Nanobody replacements against Immunity protein 51

The target is Immunity protein 51 from Actinomycetes, and the binder is a nanobody of 114 residues.

Target sequence, with residues numbered sequentially along the chain: MPFLVVERDQFVARFPASPADDLEQLEDQDFYVTLTGGPTYYATVMTLGAIDAALRRWAVTGEAAGGRYFFTTDLVITPRPGLTAMIDAIEGLVREGEIGGACQVIPDPT

Starting nanobody, numbered the same way rather than by an antibody scheme: QVQLVESGGGLVQAGGSLRLSCAASGSSGDFKRAGWYRQAPGKQRELVAAILEGVVKVYADSVKGRFTLSRDNAKNTVYLQMNSLKPEDTAVYYCNVKNSNDYWGQGTQVTVSS

Here is the predicted structure of the unmutated complex.
Amino acid sequence: MPFLVVERDQFVARFPASPADDLEQLEDQDFYVTLTGGPTYYATVMTLGAIDAALRRWAVTGEAAGGRYFFTTDLVITPRPGLTAMIDAIEGLVREGEIGGACQVIPDPT
Amino acid sequence: QVQLVESGGGLVQAGGSLRLSCAASGSSGDFKRAGWYRQAPGKQRELVAAILEGVVKVYADSVKGRFTLSRDNAKNTVYLQMNSLKPEDTAVYYCNVKNSNDYWGQGTQVTVSS
């Protein structure tokens, strides 16, 4: 499975995607964010819409106490869907030095 | 409800092997991440090995070459084969699977005596 790659001056973000995906409609995407000369972080980027959809689904399936809570590690919430918005949010976290507090370190997936 | 059933922990002498199993039920099995974390007393929990997006395997540097992660899709089960065990591998090992939500096993103790 190939990763798609987005490069910025302070990091490289990698994420798996199908060729059929509309990247500017993404609402729930995990990223592997490697800082230049630094560690790789695991980030889960979701819109409020994706979170709401998960909670509504869990109300039917019984997961998360029937959707009474949403909890996941490494969560970053964006107000807009799409790869551009998601990468901008990651870049903000990196530039502000917040990614290490928000996201866990993982081994480099390459 | 997703439930994780862990097994395979125990006491083993250095140089020995153990195989951990984690069976997931109540889910389709399309997890973004499935694998194992460990936590030794007084230390932070760390990722040991994981399958990312069902395909890409990652390992902590301390276990590369000694531990092998595998998956049985029909049983919705991930396995961690731990070879050449060292005393520093002693920890509680937690199965973790992630979709939109994180799910954790109760943990299984692995103790490696010298």

Every structure and outcome below is a structure prediction model's opinion of the interface, not a laboratory measurement.

1. The first design combined two CDR3 replacements, K98L and N101W, and came out behind the starting nanobody in the prediction. In that baseline, the binder's K98 lay against the target's Y42 and hydrogen-bonded to its T44 and T72, while N101 packed on the target's W58. The model did not place either new side chain with confidence. Leucine cannot form the hydrogen bonds that lysine made, which may have contributed, but the two replacements were not separated. The starting nanobody remained the baseline.

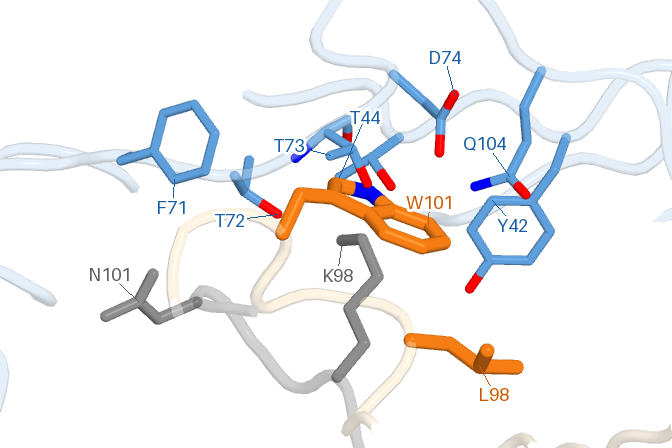
K98L and N101W laid onto the earlier design's pose, with the old side chains gray, the new ones orange and the target's Y42, T44, F71, T72, T73, D74 and Q104 blue. Only one of the repeated predictions is pictured each time, with dashes for its possible hydrogen bonds; the text follows the consensus of the predictions, so the two can differ.

2. S100G, also in CDR3, was a poorer predicted binder than the baseline. The serine had packed on the target's W58, and its backbone had hydrogen-bonded to the target's T72. With glycine, the model gave no trustworthy placement at this position. Glycine has no side chain to rest against the tryptophan, and that is the likeliest reason for the loss. The baseline stayed as it was.

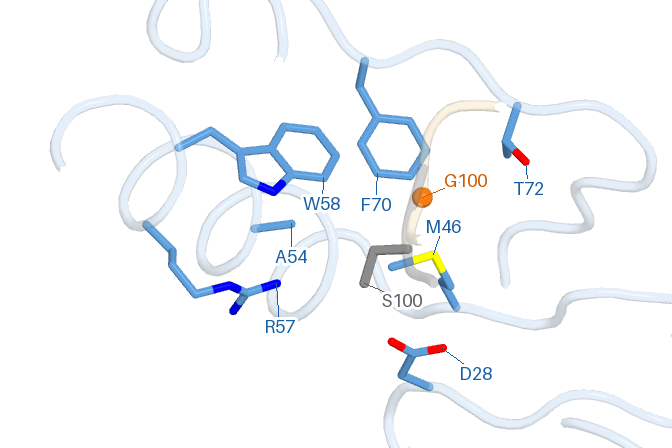
S100G, with the target's D28, M46, A54, R57, W58, F70 and T72.

3. V58T and Y59R, neighboring replacements in CDR2, were together predicted to be strongly deleterious. V58 had packed on the target's P107 and P109, and Y59 had made only slight contact with P107. Neither new residue was placed reliably. This pair swapped a greasy side chain for a polar one and an aromatic one for a charged one beside prolines, which probably suits the surface less well. How much each contributed is unknown, and the baseline was kept.

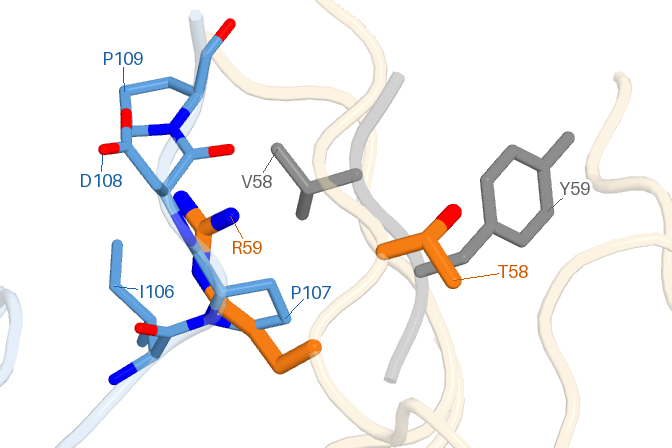
V58T and Y59R laid onto the earlier design's pose, with the target's I106, P107, D108 and P109.

4. D102Y, a single CDR3 replacement, fell far behind in the prediction. The aspartate had packed on the target's T73 and hydrogen-bonded to both its side chain and its backbone. The model offered no dependable position for the tyrosine. Tyrosine is much larger and lacks the negative charge, so it probably could not take over the aspartate's role. The baseline did not change.

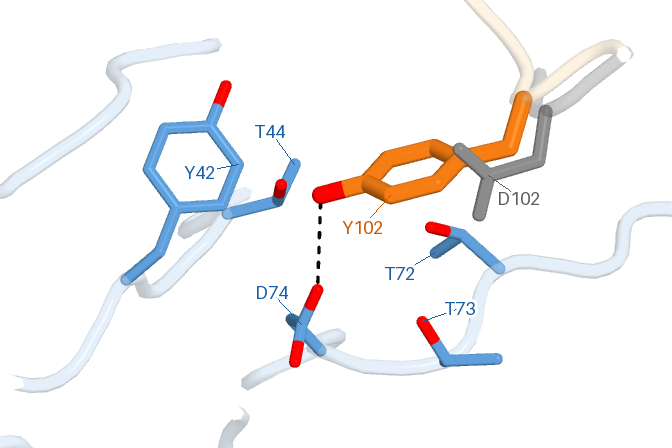
D102Y, with the target's Y42, T44, T72, T73 and D74.

5. D102T tried a small, polar residue at the same CDR3 position and was also expected to hurt badly. The contacts at stake were the same: packing on the target's T73 and hydrogen bonds to its side chain and backbone. Threonine's placement was uncertain too. Since threonine is compact and can hydrogen-bond, size alone does not seem to be the issue; the missing negative charge may matter. The starting nanobody was still the baseline.

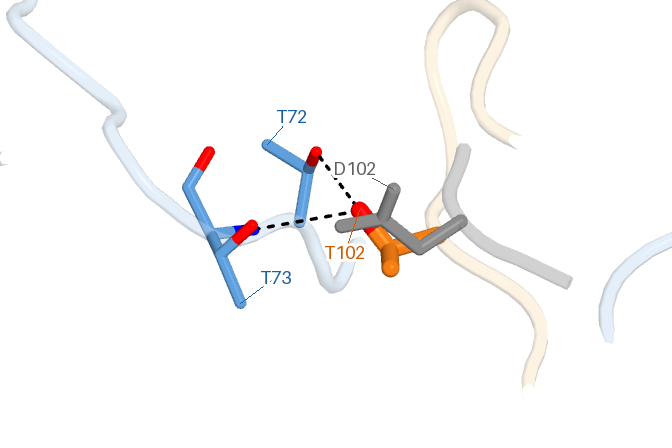
D102T, with the target's T72 and T73.

6. S100K joined D102Y in this CDR3 design, which was a poorer predicted binder than the baseline, though not by the wide margin seen for D102Y alone. At risk were S100's packing on the target's W58, its backbone hydrogen bond to T72, and D102's contacts with T73. Neither replacement had a confident placement. The lysine may have offset part of the damage, but S100K was never tried alone and the contacts cannot settle it. The baseline held.

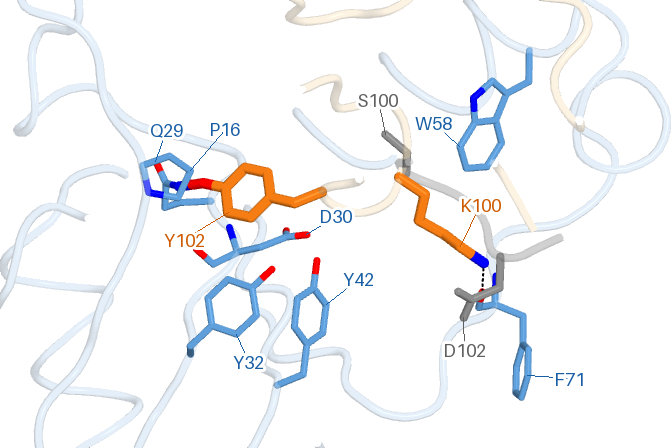
S100K and D102Y, with the target's P16, Q29, D30, Y32, Y42, W58 and F71.

7. K98I and D102F put two hydrophobic residues into CDR3, and the design came out far behind. K98 had packed on the target's Y42 and hydrogen-bonded to T44 and T72, while D102 had held T73. The new side chains could not be placed with any certainty. Neither can form the side-chain hydrogen bonds of the residue it replaced, a plausible reason for the drop, though the effects cannot be divided between them. The baseline was unchanged.

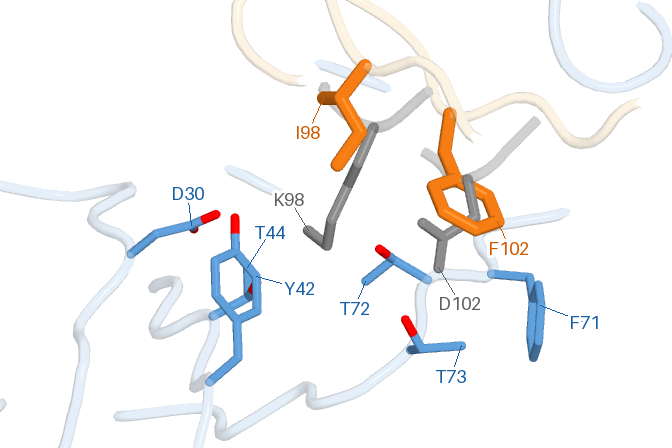
K98I and D102F laid onto the earlier design's pose, with the target's D30, Y42, T44, F71, T72 and T73.

8. V58F, on its own in CDR2, was predicted to be highly deleterious. Valine had packed on the target's P107 and P109. Phenylalanine is hydrophobic too, yet the model found no reliable position for it. Its greater bulk may be more than this spot can accept. The design was set aside and the baseline kept.

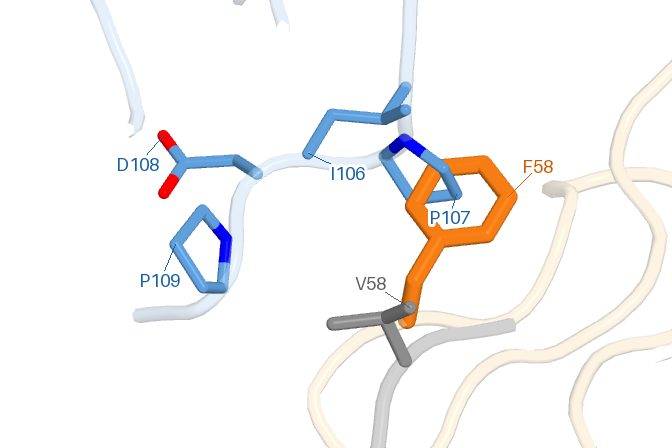
V58F laid onto the earlier design's pose, with the target's I106, P107, D108 and P109.

9. V56M in CDR2 was paired with S100G in CDR3, and the pair was expected to hurt. V56 had packed on the target's F3, and S100 had made its contacts with W58 and T72. Neither methionine nor glycine was placed confidently. S100G had already come out behind by itself, probably for want of a side chain, so this result says little about V56M. The starting nanobody remained the baseline.

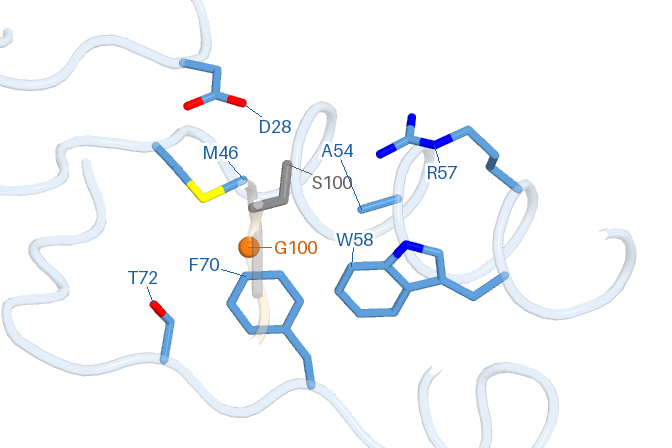
S100G as it appears in this design, with the target's D28, M46, A54, R57, W58, F70 and T72.

10. D30G, in CDR1, was a better predicted binder than the baseline. The contacts do not explain the gain: the binder's D30 had no steady contact with the target, and neither did the glycine. One possibility is charge, because the nearby binder residue K32 pairs with the target's acidic D28 and D30, and the replacement removed a negative charge from the same loop. D30G was carried forward into the new baseline.

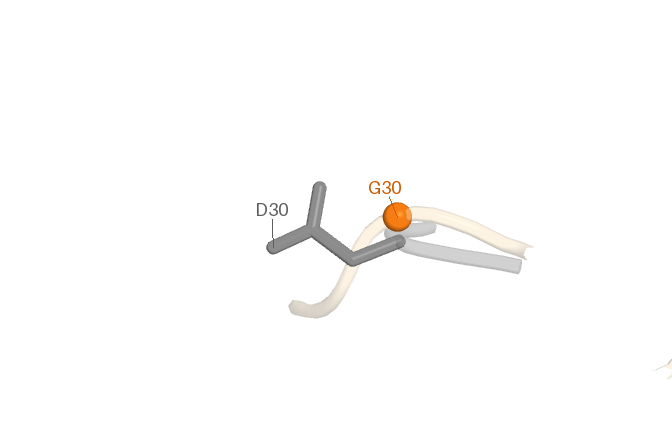
D30G, with no target residue close enough to be drawn.

11. S100D, tried on the D30G baseline, was predicted to be strongly deleterious. In this baseline, the serine hydrogen-bonded to the target's D28. The aspartate had no confident placement. Putting a negative charge near another acid probably caused repulsion where the neutral serine had been tolerated. The D30G design stayed the baseline.

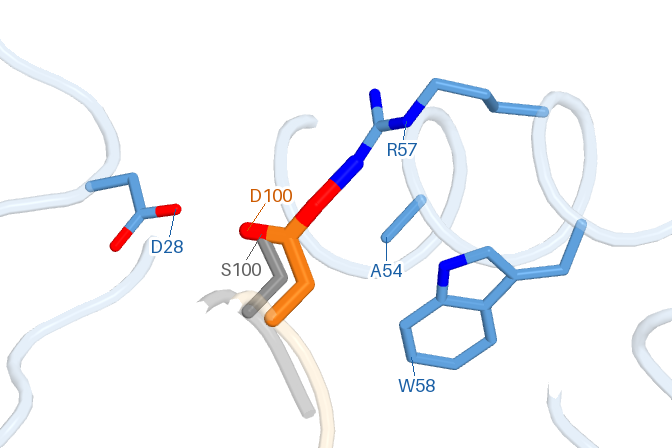
S100D, with the target's D28, A54, R57 and W58.

12. Y59F in CDR2 and S100E in CDR3 were made together, and the design came out behind the baseline. F59 kept the slight contact with the target's P107 that Y59 had made. E100 gained a salt bridge with the target's R57 and packed on W58, but it also sat near D28, an acid like itself. Elsewhere, the binder's V56 lost its packing on the target's P109. Repulsion from D28 may have outweighed the new salt bridge, though Y59F was not tested separately. The baseline was retained.

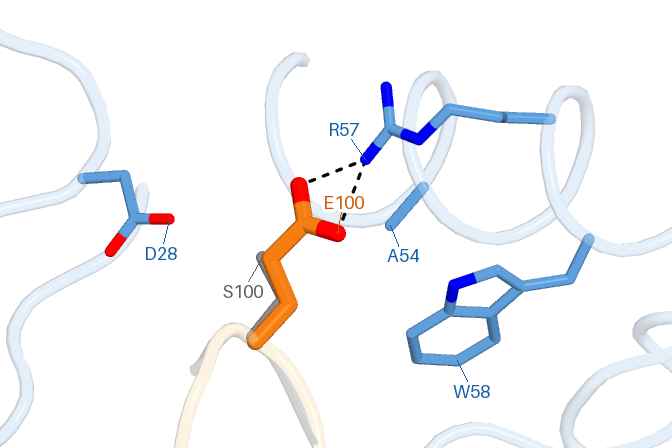
S100E, with the target's D28, A54, R57 and W58.

13. N101R, a lone CDR3 replacement, was predicted to be beneficial. Both the old asparagine and the new arginine packed on the target's W58. The binder's first residue, Q1, also gained packing on the target's E63. Arginine's longer, positively charged side chain can pair well with an aromatic ring, a likely source of the improvement. N101R joined D30G in the baseline.

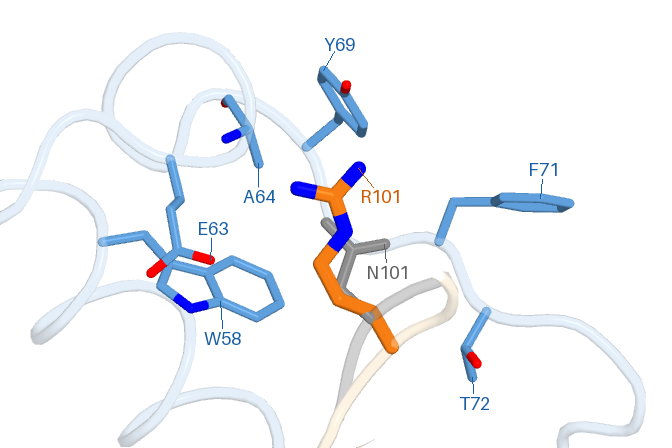
N101R, with the target's W58, E63, A64, Y69, F71 and T72.

14. D102I returned to the CDR3 aspartate and was a far poorer predicted binder. D102 had hydrogen-bonded to the target's T72 and T73, including the backbone of T73. The isoleucine packed on the target's Y42 instead, and the whole pose shifted. Lost along the way were Q1's packing on the target's E63, K32's salt bridge with D30 and Y37's hydrogen bond to Q104. An uncharged, greasy side chain probably cannot replace aspartate beside the polar threonines. The baseline kept D102.

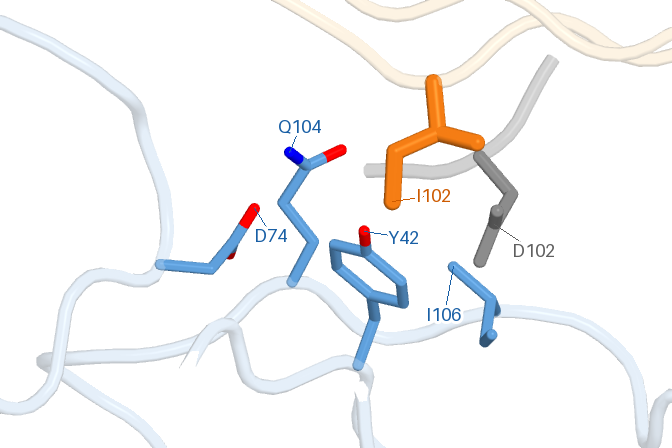
D102I, with the old binder laid onto the new pose and the target's Y42, D74, Q104 and I106.

15. K32Y in CDR1 and V58L in CDR2 were combined, and the design was expected to hurt severely. K32 had formed salt bridges with the target's D28 and D30, and V58 had packed on P107 and P109. Neither new side chain was modelled with a confident position. Tyrosine has no positive charge to offer the two acids, which may explain part of the loss, but V58L's share is unknown. The baseline was not altered.

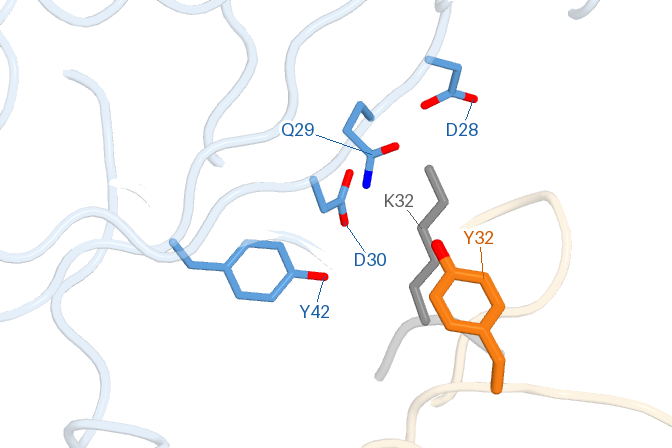
K32Y laid onto the earlier design's pose, with the target's D28, Q29, D30 and Y42.

16. Y59K, a single CDR2 replacement, came out far behind in the prediction. The tyrosine had only a light touch on the target's P107, so the size of the drop is more than that contact can explain. Lysine's placement was uncertain. Losing the aromatic ring near a proline, in exchange for a charge, may be part of the answer. The baseline still carried D30G and N101R.

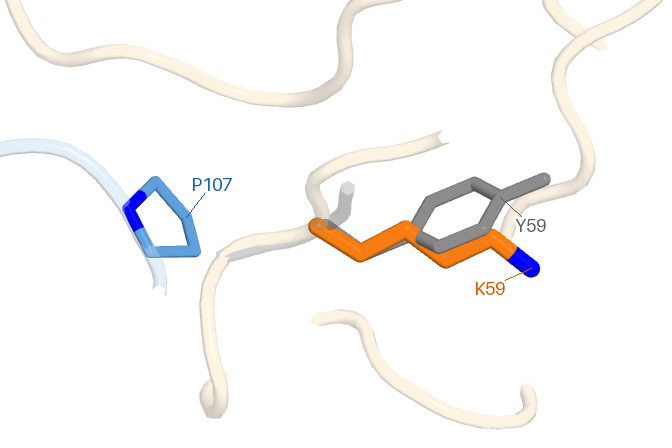
Y59K laid onto the earlier design's pose, with the target's P107.

17. E53D in CDR2 and S100Q in CDR3 were introduced together, and the design was predicted to be beneficial. D53 kept E53's packing on the target's P16 and added a hydrogen bond to Y32. S100 had made only glancing contacts, whereas Q100 hydrogen-bonded to the target's D28 and R57 and packed on M46. Glutamine is longer than serine, polar and uncharged, so it could plausibly reach both charged residues without repelling either. The two contributions were not separated, and both replacements entered the baseline.

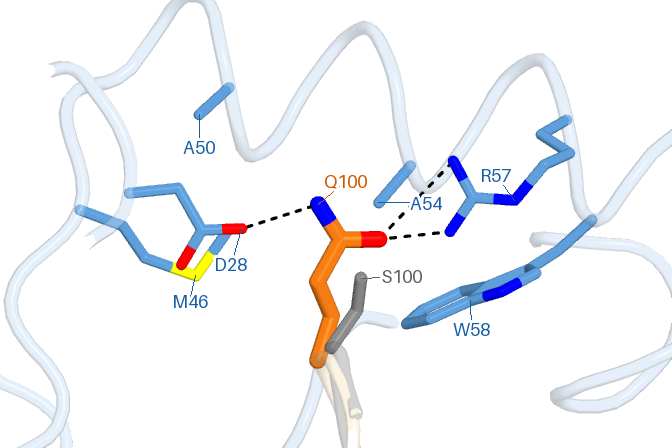
S100Q, with the target's D28, M46, A50, A54, R57 and W58.

The overall best design therefore carried D30G, E53D, S100Q and N101R, and it was predicted to be far better than the starting nanobody.

Final nanobody: QVQLVESGGGLVQAGGSLRLSCAASGSSGGFKRAGWYRQAPGKQRELVAAILDGVVKVYADSVKGRFTLSRDNAKNTVYLQMNSLKPEDTAVYYCNVKNQRDYWGQGTQVTVSS

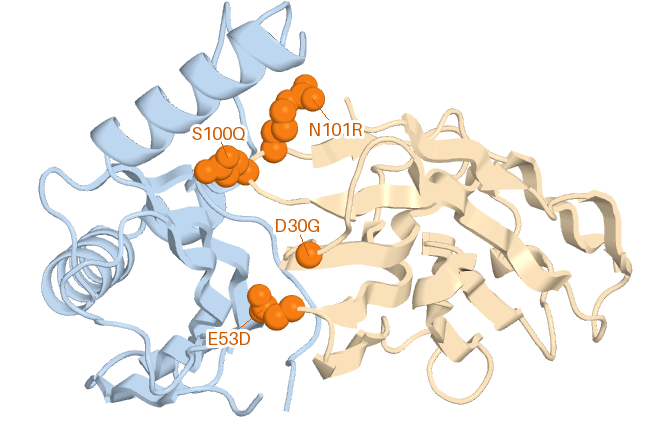
The whole final complex, with the target pale blue, the nanobody pale orange and the side chains that differ from the start shown as orange spheres.

What this target wants from a binder

The predictions favored a CDR3 that matches the target's mix of acids, threonines and aromatic rings. Position 102 gave the clearest lesson: keep aspartate, which holds T73. Tyrosine, threonine and isoleucine each fell far behind alone, and phenylalanine did so alongside K98I. Position 100 favored a neutral, polar side chain long enough to reach D28 and R57. Glutamine fitted that description, though it arrived with E53D; glycine and aspartate both lost ground, and an acid here risks repulsion from D28. At position 101, arginine against W58 was favored.

Positive charge at binder positions 32 and 98 suits the target's acidic D28 and D30. In the final model, K32 bridged both acids and K98 bridged D30 while also contacting Y42 and T44. Replacing either lysine was tried only in combination, so that advice is less certain.

In CDR2, valine at position 58 suits P107 and P109, and phenylalanine was a poor substitute. At position 59, lysine was strongly disfavored, so keeping the tyrosine is the safer choice. A short acid at position 53 can serve P16 and Y32, but its separate benefit is unproven. Glycine was preferred to aspartate at position 30, for reasons the contacts leave open.